# Designing an antibody Fv against an aspartate/glutamate racemase family protein

The target is an aspartate/glutamate racemase family protein from Enterobacteriaceae, possibly a single domain of it: MKKLGLIGGTGPESTLLYYRKFVYEANKRIGDTFFPSLTIESINVYDVLAMCGREDYEALTKYLAKAVGNLVAAGAEVVALTGNTPHIVFNELQSCTTVPLTCSPLISTPRC

The starting Fv, with heavy and light chains each numbered sequentially: VH: QVKLQQSGAEFVKAGASVKLSCKTSGYDADYIFLHWVKQSPGQGLEWIGEIYIDSDYRNYNQKFKGKATLTVDKSSSTAYMHLNSLTSEDSAVYYCTSGLFVSDSWGQGTTVTVSS VL: DIELTQSPLSLPVSLGDQASISCTSSQSLLSYNGNNYLHWYLQKPGQSPKLLIYTASYRYSGVPDRFSGSGSGTDFTLKISRVEAADLGIYFCSQILGGQLTFGGGTKLEIK

Computed backbone of the complex, before any changes:
């Protein structure tokens, strides 16, 4: 299993839901004594909302790219975004790095 | 906006090594996934690898493992590519680029000419 | 590796002509989120490549609307509705999925 990095804090409740779902689904699939390795880069949702509010999607993409960089430095091999708002720039973010990105299953935006 | 300034042309003998530089500047330079790309006459563009400026993260094209080594000096905001054991097939223009949506910034290219 | 094959390799045109350039991928570039991660660049003589189209069909900032991208899965097309002198150069498709950045072989758009 590839090590998961999670961009969280976007908001905090969605991060908790993703964490719970991920670890228990992996436990259910793999075995009763298995919890997966995971790292979380918790960012400030209010920074994300401010960038979206002024429609500065270049700044938002760069902000999230830093979070991806921090996660891969901690050993993440795949990175998931949480919260609807970061997913606005999912295509832009995936297009700037070879790090595999994935959507949270709790997201229903057109870009994810 | 990120600006990428590459080092000047290199004229080197086969068997030697060369170290190319790509200096980053601008407010956003500390969160760049930086790519290196080779352009040979008649071969188009080949990706060499990716480095994250602020970490040990590296991802190489398998073809260039052992040929190219990517490093960064954070104190000078400069990325480097070391090419070893040069042959005439290494003669090319080498670009650094910040990739899509980080201002789509490309360096001006560095020409490397390898002589026998 | 994901291979990209461009056709034609050389495309002679008269100014004002419509031009069409094909890019075929060895693997699907359609992600689970419904997006196709194929990108188009133009390299003018003596210049670095510049982004034209991202995610198959989205024009990058400042790109004229006479440029359009289309396609899905493995087959993609770039169209120029009326070629201008500024459009001459080499066109590359690219993709970044599968852990590597790869490029098509290029299509030279030149005066007939």
């Amino acid at each position: 299993m590839k090590k998961l990095g999670l961009i969280g804090g976007t908001g905090p409740e969605s991060t908790l839901l993703y964490y719970r779902k991920f670890v228990y689904e992996a436990n259910k699939r793999i075995g009763d004594t298995f919890f997966p390795s995971l790292t979380i880069e918790s960012i400030n949702v209010y920074d994300v909302l401010a960038m979206c509010g002024r429609e500065d999607y270049e700044a938002l993409t760069k902000y999230l790219a830093k979070a991806v960089g921090n996660l891969v430095a901690a050993g993440a091999e795949v990175v998931a975004l949480t919260g609807n708002t970061p997913h606005i720039v999912f295509n832009e973010l995936q297009s700037c790095t070879t790090v595999p990105l994935t959507c949270s299953p709790l997201i229903s935006t057109p870009r994810c | 906006q990120v600006k990428l300034q590459q080092s000047g042309a290199e004229f080197v003998k086969a068997g030697a090594s060369v170290k190319l530089s790509c200096k980053t500047s601008g407010y956003d330079a500390d969160y760049i996934f930086l790519h290196w790309v080779k352009q040979s006459p008649g071969q188009g563009l080949e990706w060499i690898g990716e480095i994250y400026i602020d970490s040990d993260y590296r991802n190489y094209n398998q073809k260039f493992k052992g040929k190219a080594t990517l490093t960064v000096d954070k104190s000078s905001s400069t990325a480097y590519m070391h090419l070893n054991s040069l042959t005439s097939e290494d003669s090319a223009v080498y670009y650094c680029t910040s990739g899509l949506f980080v201002s789509d910034s490309w360096g001006q290219g560095t020409t490397v000419t390898v002589s026998s | 590796d994901i291979e990209l094959t461009q056709s034609p390799l050389s495309l002679p045109v008269s100014l004002g002509d419509q031009a069409s350039i094909s890019c075929t991928s060895s693997q699907s570039l359609l992600s689970y989120n419904g997006n196709n991660y194929l990108h188009w660049y133009l390299q003018k003589p003596g210049q670095s490549p510049k982004l034209l189209i991202y995610t198959a069909s989205y024009r990058y900032s400042g790109v004229p609307d006479r440029f359009s991208g289309s396609g899905s899965g493995t087959d993609f097309t770039l169209k120029i509705s009326r070629v201008e002198a500024a459009d001459l150069g080499i066109y590359f498709c690219s993709q970044i999925l599968g852990g590597q950045l790869t490029f098509g072989g290029g299509t030279k758009l030149e005066i007939k």

Every structure and outcome here is a computed prediction, and none rests on measurement.

## Trial 1: Light position 96

The substitution is light isoleucine 96 to asparagine, in CDR-L3. The isoleucine packs against target Ser95, Thr97 and Thr98, where a helix gives way to a loop.

Predicted binding is much weaker, and the variant has no reliable pose. Asparagine is similar in size but polar, so this spot probably needs nonpolar packing. The starting Fv remains the best design so far.

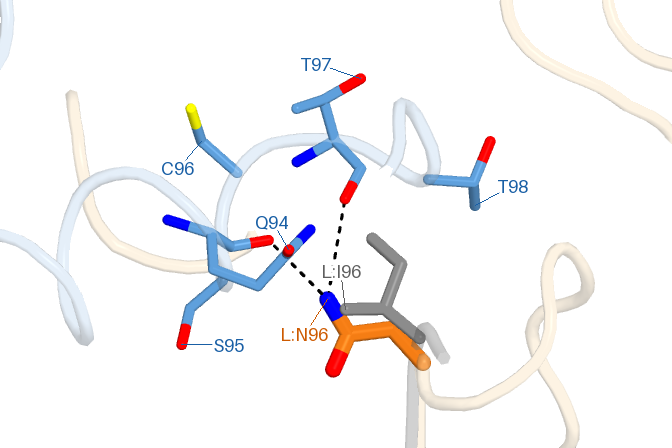
Light isoleucine 96 to asparagine beside target Ser95, Thr97 and Thr98, with the old side chain gray, the new one orange and the target's residues blue. The close-ups each come from a single predicted structure, whose polar contacts are dashed; the discussion ignores those that don't recur across predictions.

## Trial 2: Heavy position 33

Heavy phenylalanine 33, in CDR-H1, changes to serine. Its ring lies against Val68 and Gly69 on a target helix and Thr97 and Val99 on the loop.

Computed binding goes down sharply, and the complex cannot be placed with confidence. A small polar residue would leave this largely hydrophobic patch uncovered, which may explain the loss.

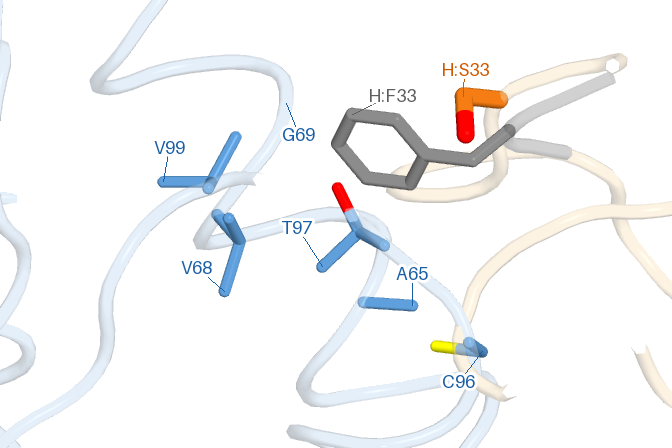
Heavy phenylalanine 33 to serine, overlaid on the earlier pose, near target Val68, Gly69, Thr97 and Val99.

## Trial 3: Heavy positions 52 and 101, light position 54

This trial combines heavy tyrosine 52 to tryptophan, heavy phenylalanine 101 to asparagine and light tyrosine 54 to glutamate. Heavy Tyr52 (CDR-H2) rests on target Gly69, heavy Phe101 (CDR-H3) on Glu92 and Ser95, and light Tyr54 (framework) on Glu92.

The variant ranks far lower and lacks a dependable pose. Tryptophan may crowd the helix, asparagine gives up aromatic packing, and glutamate may repel target Glu92, but their separate effects are unknown.

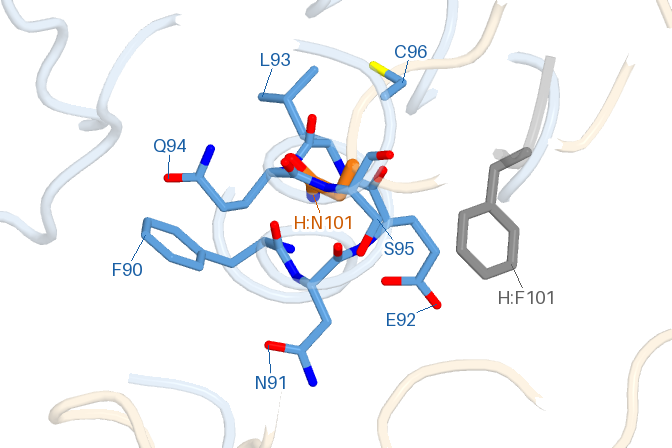
Heavy phenylalanine 101 to asparagine, overlaid on the earlier pose, with target Phe90 through Cys96.

## Trial 4: Light position 32

In CDR-L1, light tyrosine 32 changes to asparagine. The tyrosine packs on target Thr102 and Cys103, and hydrogen-bonds to Thr102 and the Cys103 backbone.

Predicted binding is about the same, and the substitution is not kept. Light Asn32 makes no lasting contact with the target, so the tyrosine's contacts apparently contribute little despite their favorable chemistry.

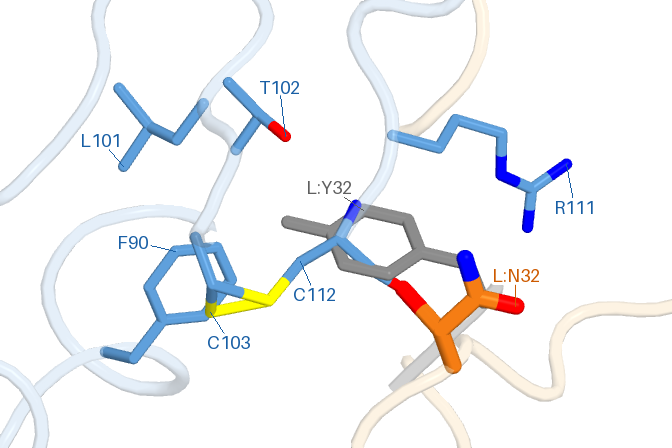
Light tyrosine 32 to asparagine near target Thr102 and Cys103.

## Trial 5: Light position 96

Light isoleucine 96, which packs against target Ser95, Thr97 and Thr98, now changes to proline.

The predicted effect is strongly negative, with no trustworthy pose. Proline is nonpolar, but it has less reach and restricts the backbone. Together with the asparagine result, this suggests that isoleucine's shape matters as well as its hydrophobicity.

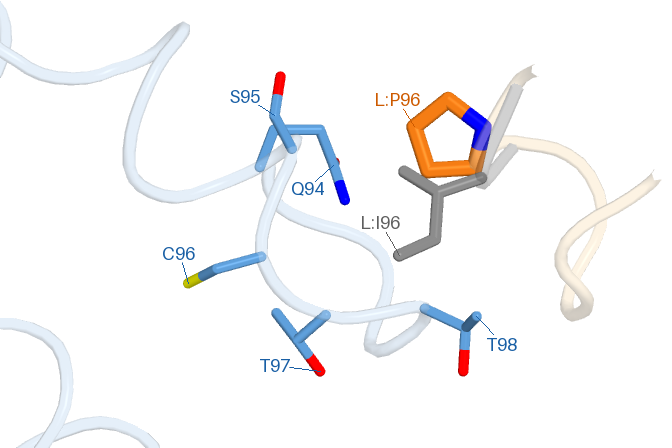
Light isoleucine 96 to proline beside target Gln94 through Thr98.

## Trial 6: Heavy position 28

The substitution is heavy aspartate 28 to arginine, in CDR-H1. The aspartate lies against target Lys62 and forms a salt bridge with it.

This is predicted to impair binding severely, and the pose becomes uncertain. Reversing the charge likely turns attraction to the lysine into repulsion.

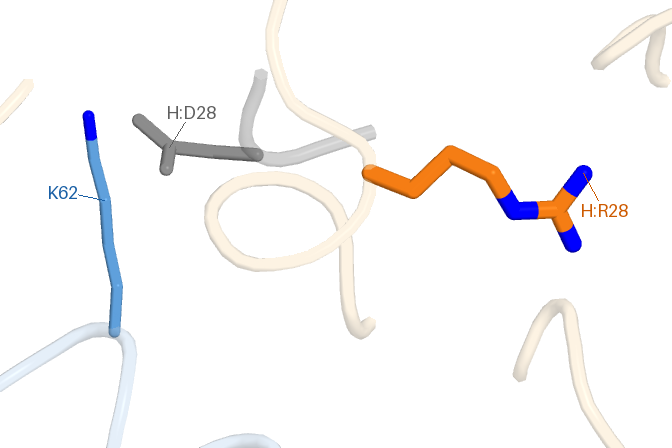
Heavy aspartate 28 to arginine, overlaid on the earlier pose, with target Lys62.

## Trial 7: Heavy position 55

Heavy serine 55, in CDR-H2, changes to glutamine. The serine sits against Ala73 on a target helix.

The design ranks much lower, and no convincing pose emerges. Small target residues such as Gly69 and Ala73 let the antibody loop approach closely, perhaps leaving no room for the longer glutamine.

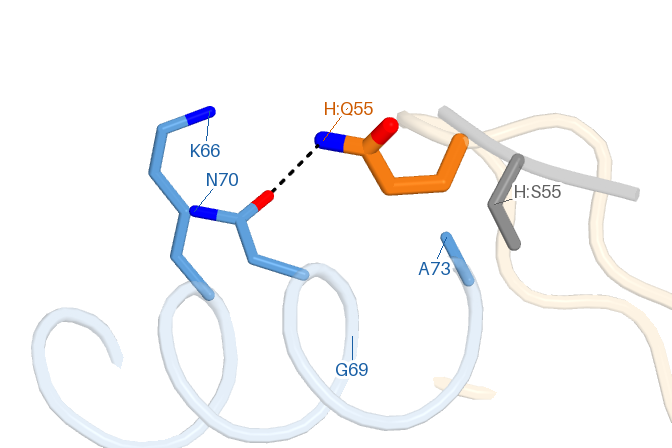
Heavy serine 55 to glutamine near target Lys66, Gly69, Asn70 and Ala73.

## Trial 8: Heavy position 103

In CDR-H3, heavy serine 103 changes to aspartate. The serine only grazes target Glu58 and Lys62.

Computed binding is essentially unchanged, so the starting Fv stays. Heavy Asp103 forms a salt bridge with Lys62 but also approaches the like-charged Glu58, and the two effects may cancel. Heavy Val102 shifts its packing from Lys62 to Glu92, while heavy Glu50 loses packing on Thr97 and heavy Tyr57 loses its hydrogen bond to Thr98.

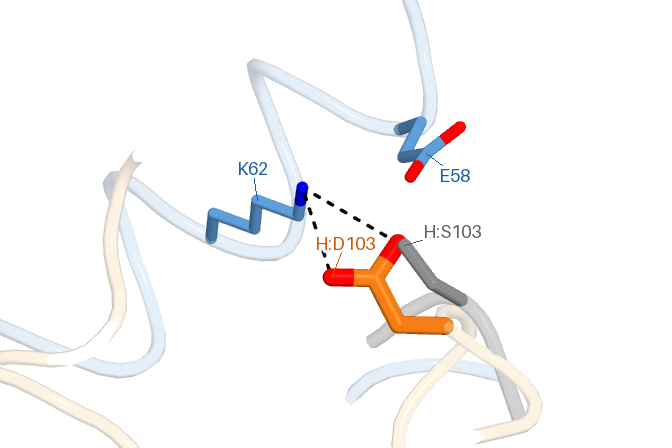
Heavy serine 103 to aspartate with target Glu58 and Lys62.

## Trial 9: Heavy positions 57 and 102, light position 101

The substitutions are heavy tyrosine 57 to aspartate, heavy valine 102 to threonine and light leucine 101 to valine. Heavy Tyr57 (CDR-H2) packs on target Val72 and Val99 and hydrogen-bonds to Thr98. Heavy Val102 (CDR-H3) leans on Lys62, and light Leu101 (CDR-L3) just brushes Thr98.

Predicted binding is far weaker, without a reliable pose. Replacing a ring with a charge beside the target's valines is a plausible cause, although this trial cannot separate it from the other substitutions.

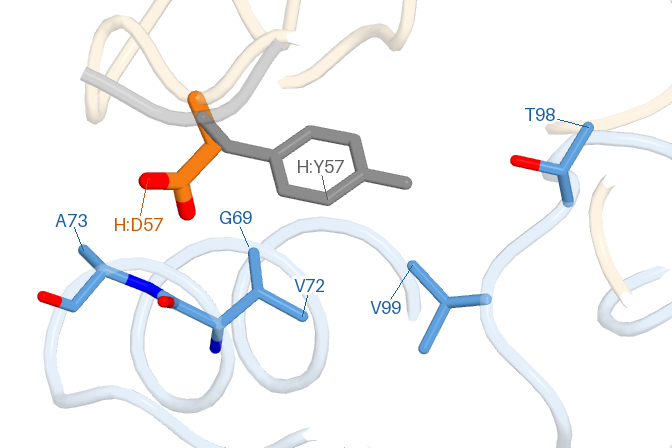
Heavy tyrosine 57 to aspartate, overlaid on the earlier pose, near target Val72, Thr98 and Val99.

## Trial 10: Light position 32

Light tyrosine 32 changes to histidine. The tyrosine packs against and hydrogen-bonds to target Thr102 and Cys103.

The predicted effect is roughly neutral, and histidine is not adopted. Like asparagine, it holds no steady contact with the target, further evidence that this position is peripheral.

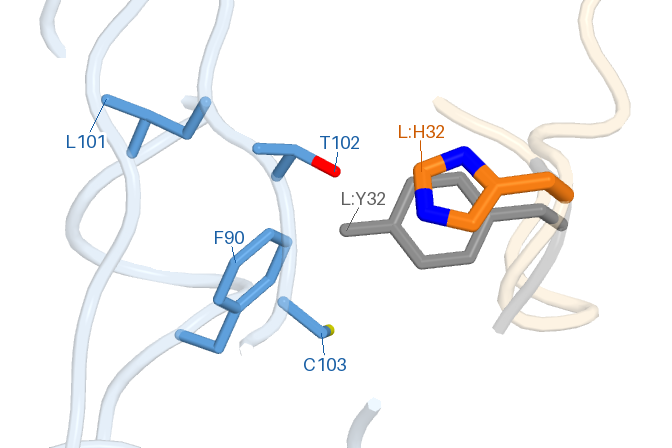
Light tyrosine 32 to histidine near target Phe90 and Leu101 through Cys103.

## Trial 11: Heavy position 33

The substitution is heavy phenylalanine 33 to leucine, at the ring that covers target Val68, Gly69, Thr97 and Val99.

Computed binding goes down steeply, and the pose is unresolved. Leucine keeps the hydrophobic character that serine lacks, yet both fare poorly. The patch seems to need the size and flat shape of the ring.

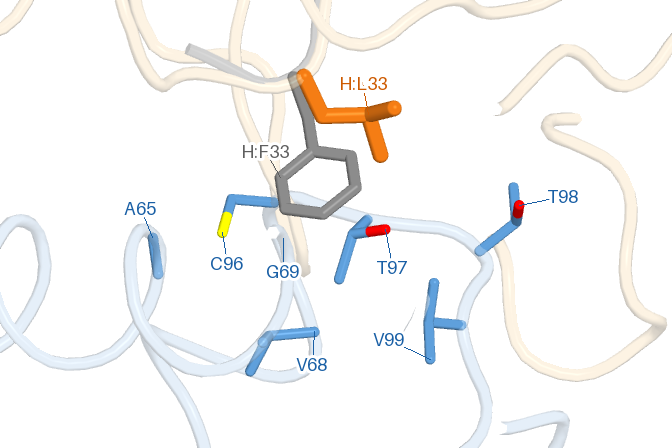
Heavy phenylalanine 33 to leucine, overlaid on the earlier pose, near target Val68, Gly69, Thr97 and Val99.

## Trial 12: Heavy positions 52 and 99, light position 32

This trial combines heavy tyrosine 52 to phenylalanine, heavy glycine 99 to leucine and light tyrosine 32 to serine. Heavy Tyr52 rests on target Gly69, heavy Gly99 (CDR-H3) has no persistent contact, and light Tyr32 engages Thr102 and Cys103.

Predicted binding is stronger, and this becomes the best design so far, with all three substitutions carried forward. Heavy Phe52 spreads across target Ala65, Lys66 and Gly69, heavy Leu99 lightly touches Ser95 and Cys96, and light Ser32 stays clear of the target. Heavy Phe33 gains packing on Ala65, and heavy Tyr27 gains a backbone hydrogen bond to Lys62.

In exchange, heavy Glu50 and Ser55 lose packing on Thr97 and Ala73, respectively, and heavy Tyr57 loses its bond to Thr98. Broader nonpolar contact with the helix may explain the gain, but no single substitution can be credited.

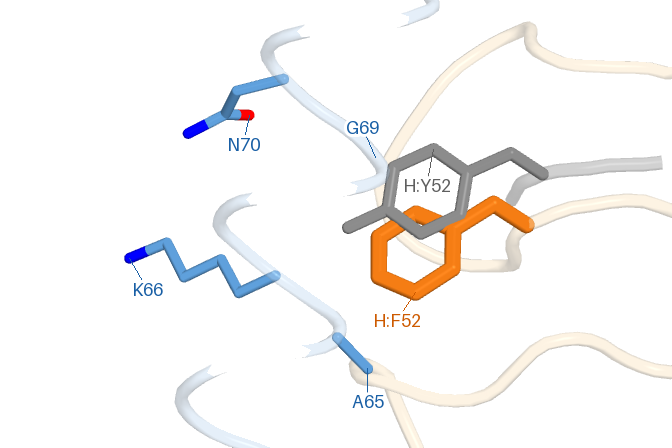
Heavy tyrosine 52 to phenylalanine with target Ala65, Lys66, Gly69 and Asn70.

## Trial 13: Light position 37

In CDR-L1, light tyrosine 37 changes to phenylalanine. The tyrosine packs on target Asn91 and Gln94 and hydrogen-bonds to Asn91.

The substitution is predicted to improve binding and joins the best design so far. Light Phe37 keeps the packing, while light Asn33 now hydrogen-bonds to target Asn91 and light Asn35 packs against it. Heavy Phe33 loses contact with Ala65. The ring appears to be the useful part, and removing the hydroxyl may let neighboring residues settle around Asn91.

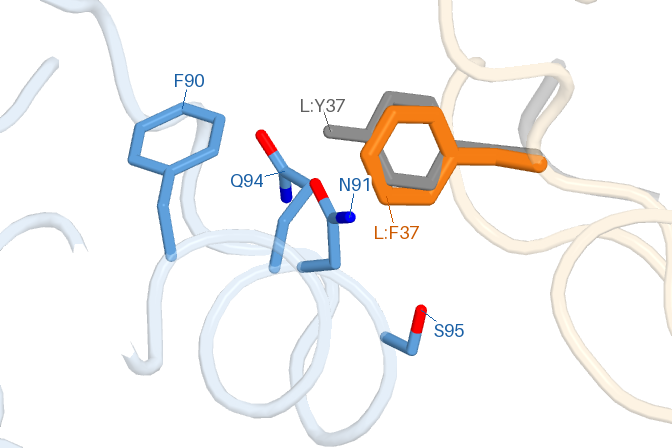
Light tyrosine 37 to phenylalanine with target Phe90, Asn91, Gln94 and Ser95.

## Trial 14: Heavy position 33

Heavy phenylalanine 33 changes to tyrosine. In the best design so far, the ring packs on target Val68, Cys96, Thr97 and Val99.

The variant ranks far lower, so phenylalanine stays. Heavy Tyr33 hydrogen-bonds to the backbone of target Ala65 and Gly69 and packs on Ala65, Cys96 and Thr97, but leaves Val68 and Val99. Heavy Ile32 gains packing on Lys62, and heavy Tyr57 regains its bond to Thr98. The new bonds evidently do not repay the lost hydrophobic fit. With serine and leucine, this points to a site closely matched to phenylalanine.

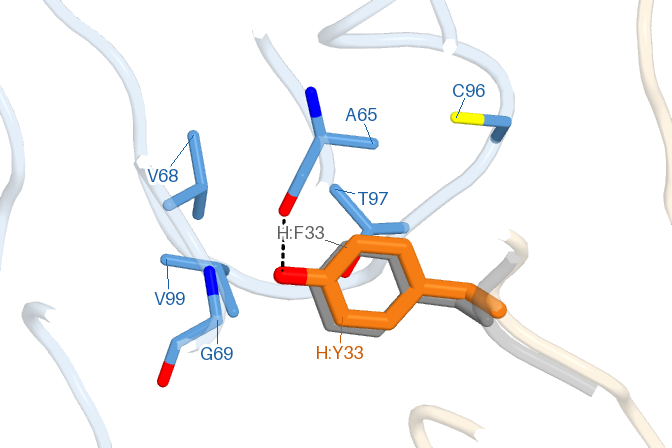
Heavy phenylalanine 33 to tyrosine with target Ala65, Val68, Gly69, Cys96, Thr97 and Val99.

## Trial 15: Heavy position 59

The substitution is heavy asparagine 59 to aspartate, in CDR-H2. The asparagine hydrogen-bonds to target Thr98.

The predicted effect is large and negative, and asparagine is retained. Heavy Asp59 still bonds to Thr98, and light Asn33 gains packing on Cys112, so the contacts do not explain the drop. One possibility is the cost of adding negative charge near heavy Glu50, which also engages Thr98.

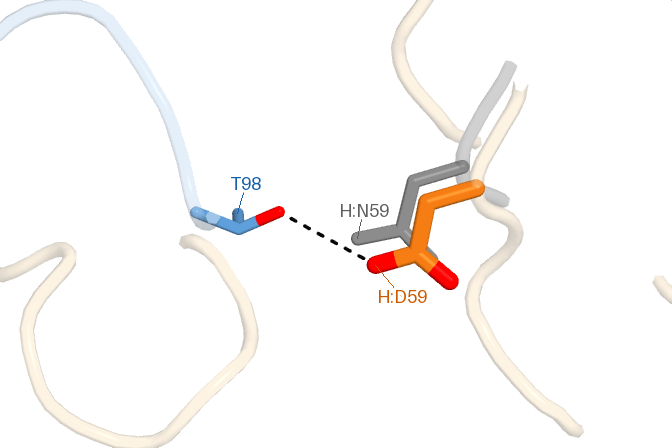
Heavy asparagine 59 to aspartate with target Thr98.

## Trial 16: Heavy position 100

In CDR-H3, heavy leucine 100 changes to phenylalanine. The leucine packs on target Cys96 at the end of a helix.

Computed binding goes up, and the substitution is kept. Heavy Phe100 covers both Ser95 and Cys96, so the broader ring probably fits the helix end better. Heavy Ile32 gains packing on Ala65, and heavy Glu50 on Thr97. Meanwhile, heavy Asp28 and Tyr31 stop packing on Lys62, heavy Tyr27 loses its backbone bond there, and heavy Asp28 nears the like-charged Glu58.

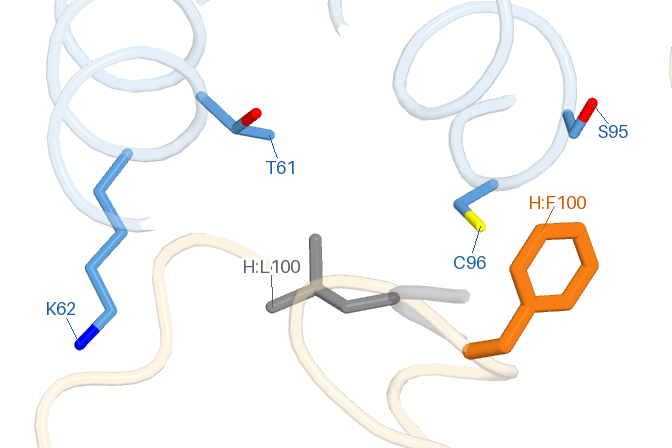
Heavy leucine 100 to phenylalanine with target Thr61, Lys62, Ser95 and Cys96.

## The final design and what the target favors

The best design overall comes from trial 16: VH: QVKLQQSGAEFVKAGASVKLSCKTSGYDADYIFLHWVKQSPGQGLEWIGEIFIDSDYRNYNQKFKGKATLTVDKSSSTAYMHLNSLTSEDSAVYYCTSLFFVSDSWGQGTTVTVSS VL: DIELTQSPLSLPVSLGDQASISCTSSQSLLSSNGNNFLHWYLQKPGQSPKLLIYTASYRYSGVPDRFSGSGSGTDFTLKISRVEAADLGIYFCSQILGGQLTFGGGTKLEIK

It carries heavy Phe52, Leu99 and Phe100, and light Ser32 and Phe37. It ranks far higher than the start, and its interface is predicted with confidence.

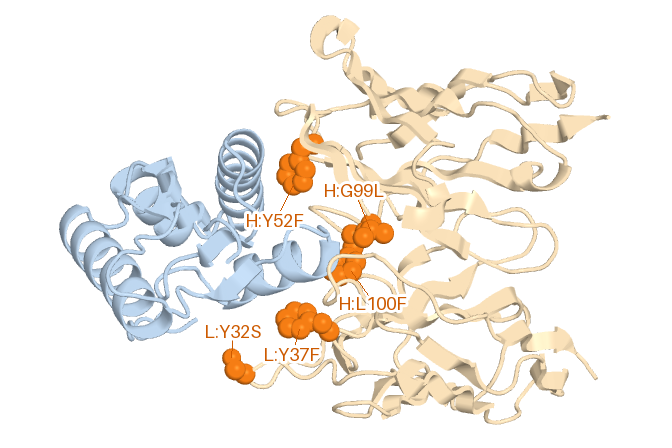
The whole final complex, with the target pale blue, the binder pale orange and side chains that differ from the start shown as orange spheres.

The predictions favor nonpolar packing around target Ser95 to Thr98, supplied by phenylalanine at heavy 33 and 100 and isoleucine at light 96. Phenylalanine also suits light 37, against Asn91 and Gln94. In the final model, heavy Phe52 and Tyr57 cover Val68, Gly69, Val72 and Val99, heavy Phe101 bridges both target helices, and heavy Leu99 meets Cys96, though these residues are never tested alone.

Polar contacts surround this packing. Heavy Glu50 and Asn59 bond to Thr98, heavy His35 to the Cys96 backbone, and light His39 to Ser95. Heavy Asp28 and Asp54 pair with Lys62 and Lys66, respectively. The predictions favor a small residue at heavy 55 and a neutral one at heavy 59, while light 32 tolerates change.

They argue against shrinking the ring at heavy 33 or adding a hydroxyl to it, against asparagine or proline at light 96, and against a positive charge at heavy 28. On this target, an added hydrogen bond or salt bridge does not by itself ensure stronger predicted binding, and closely fitted nonpolar side chains appear to matter more.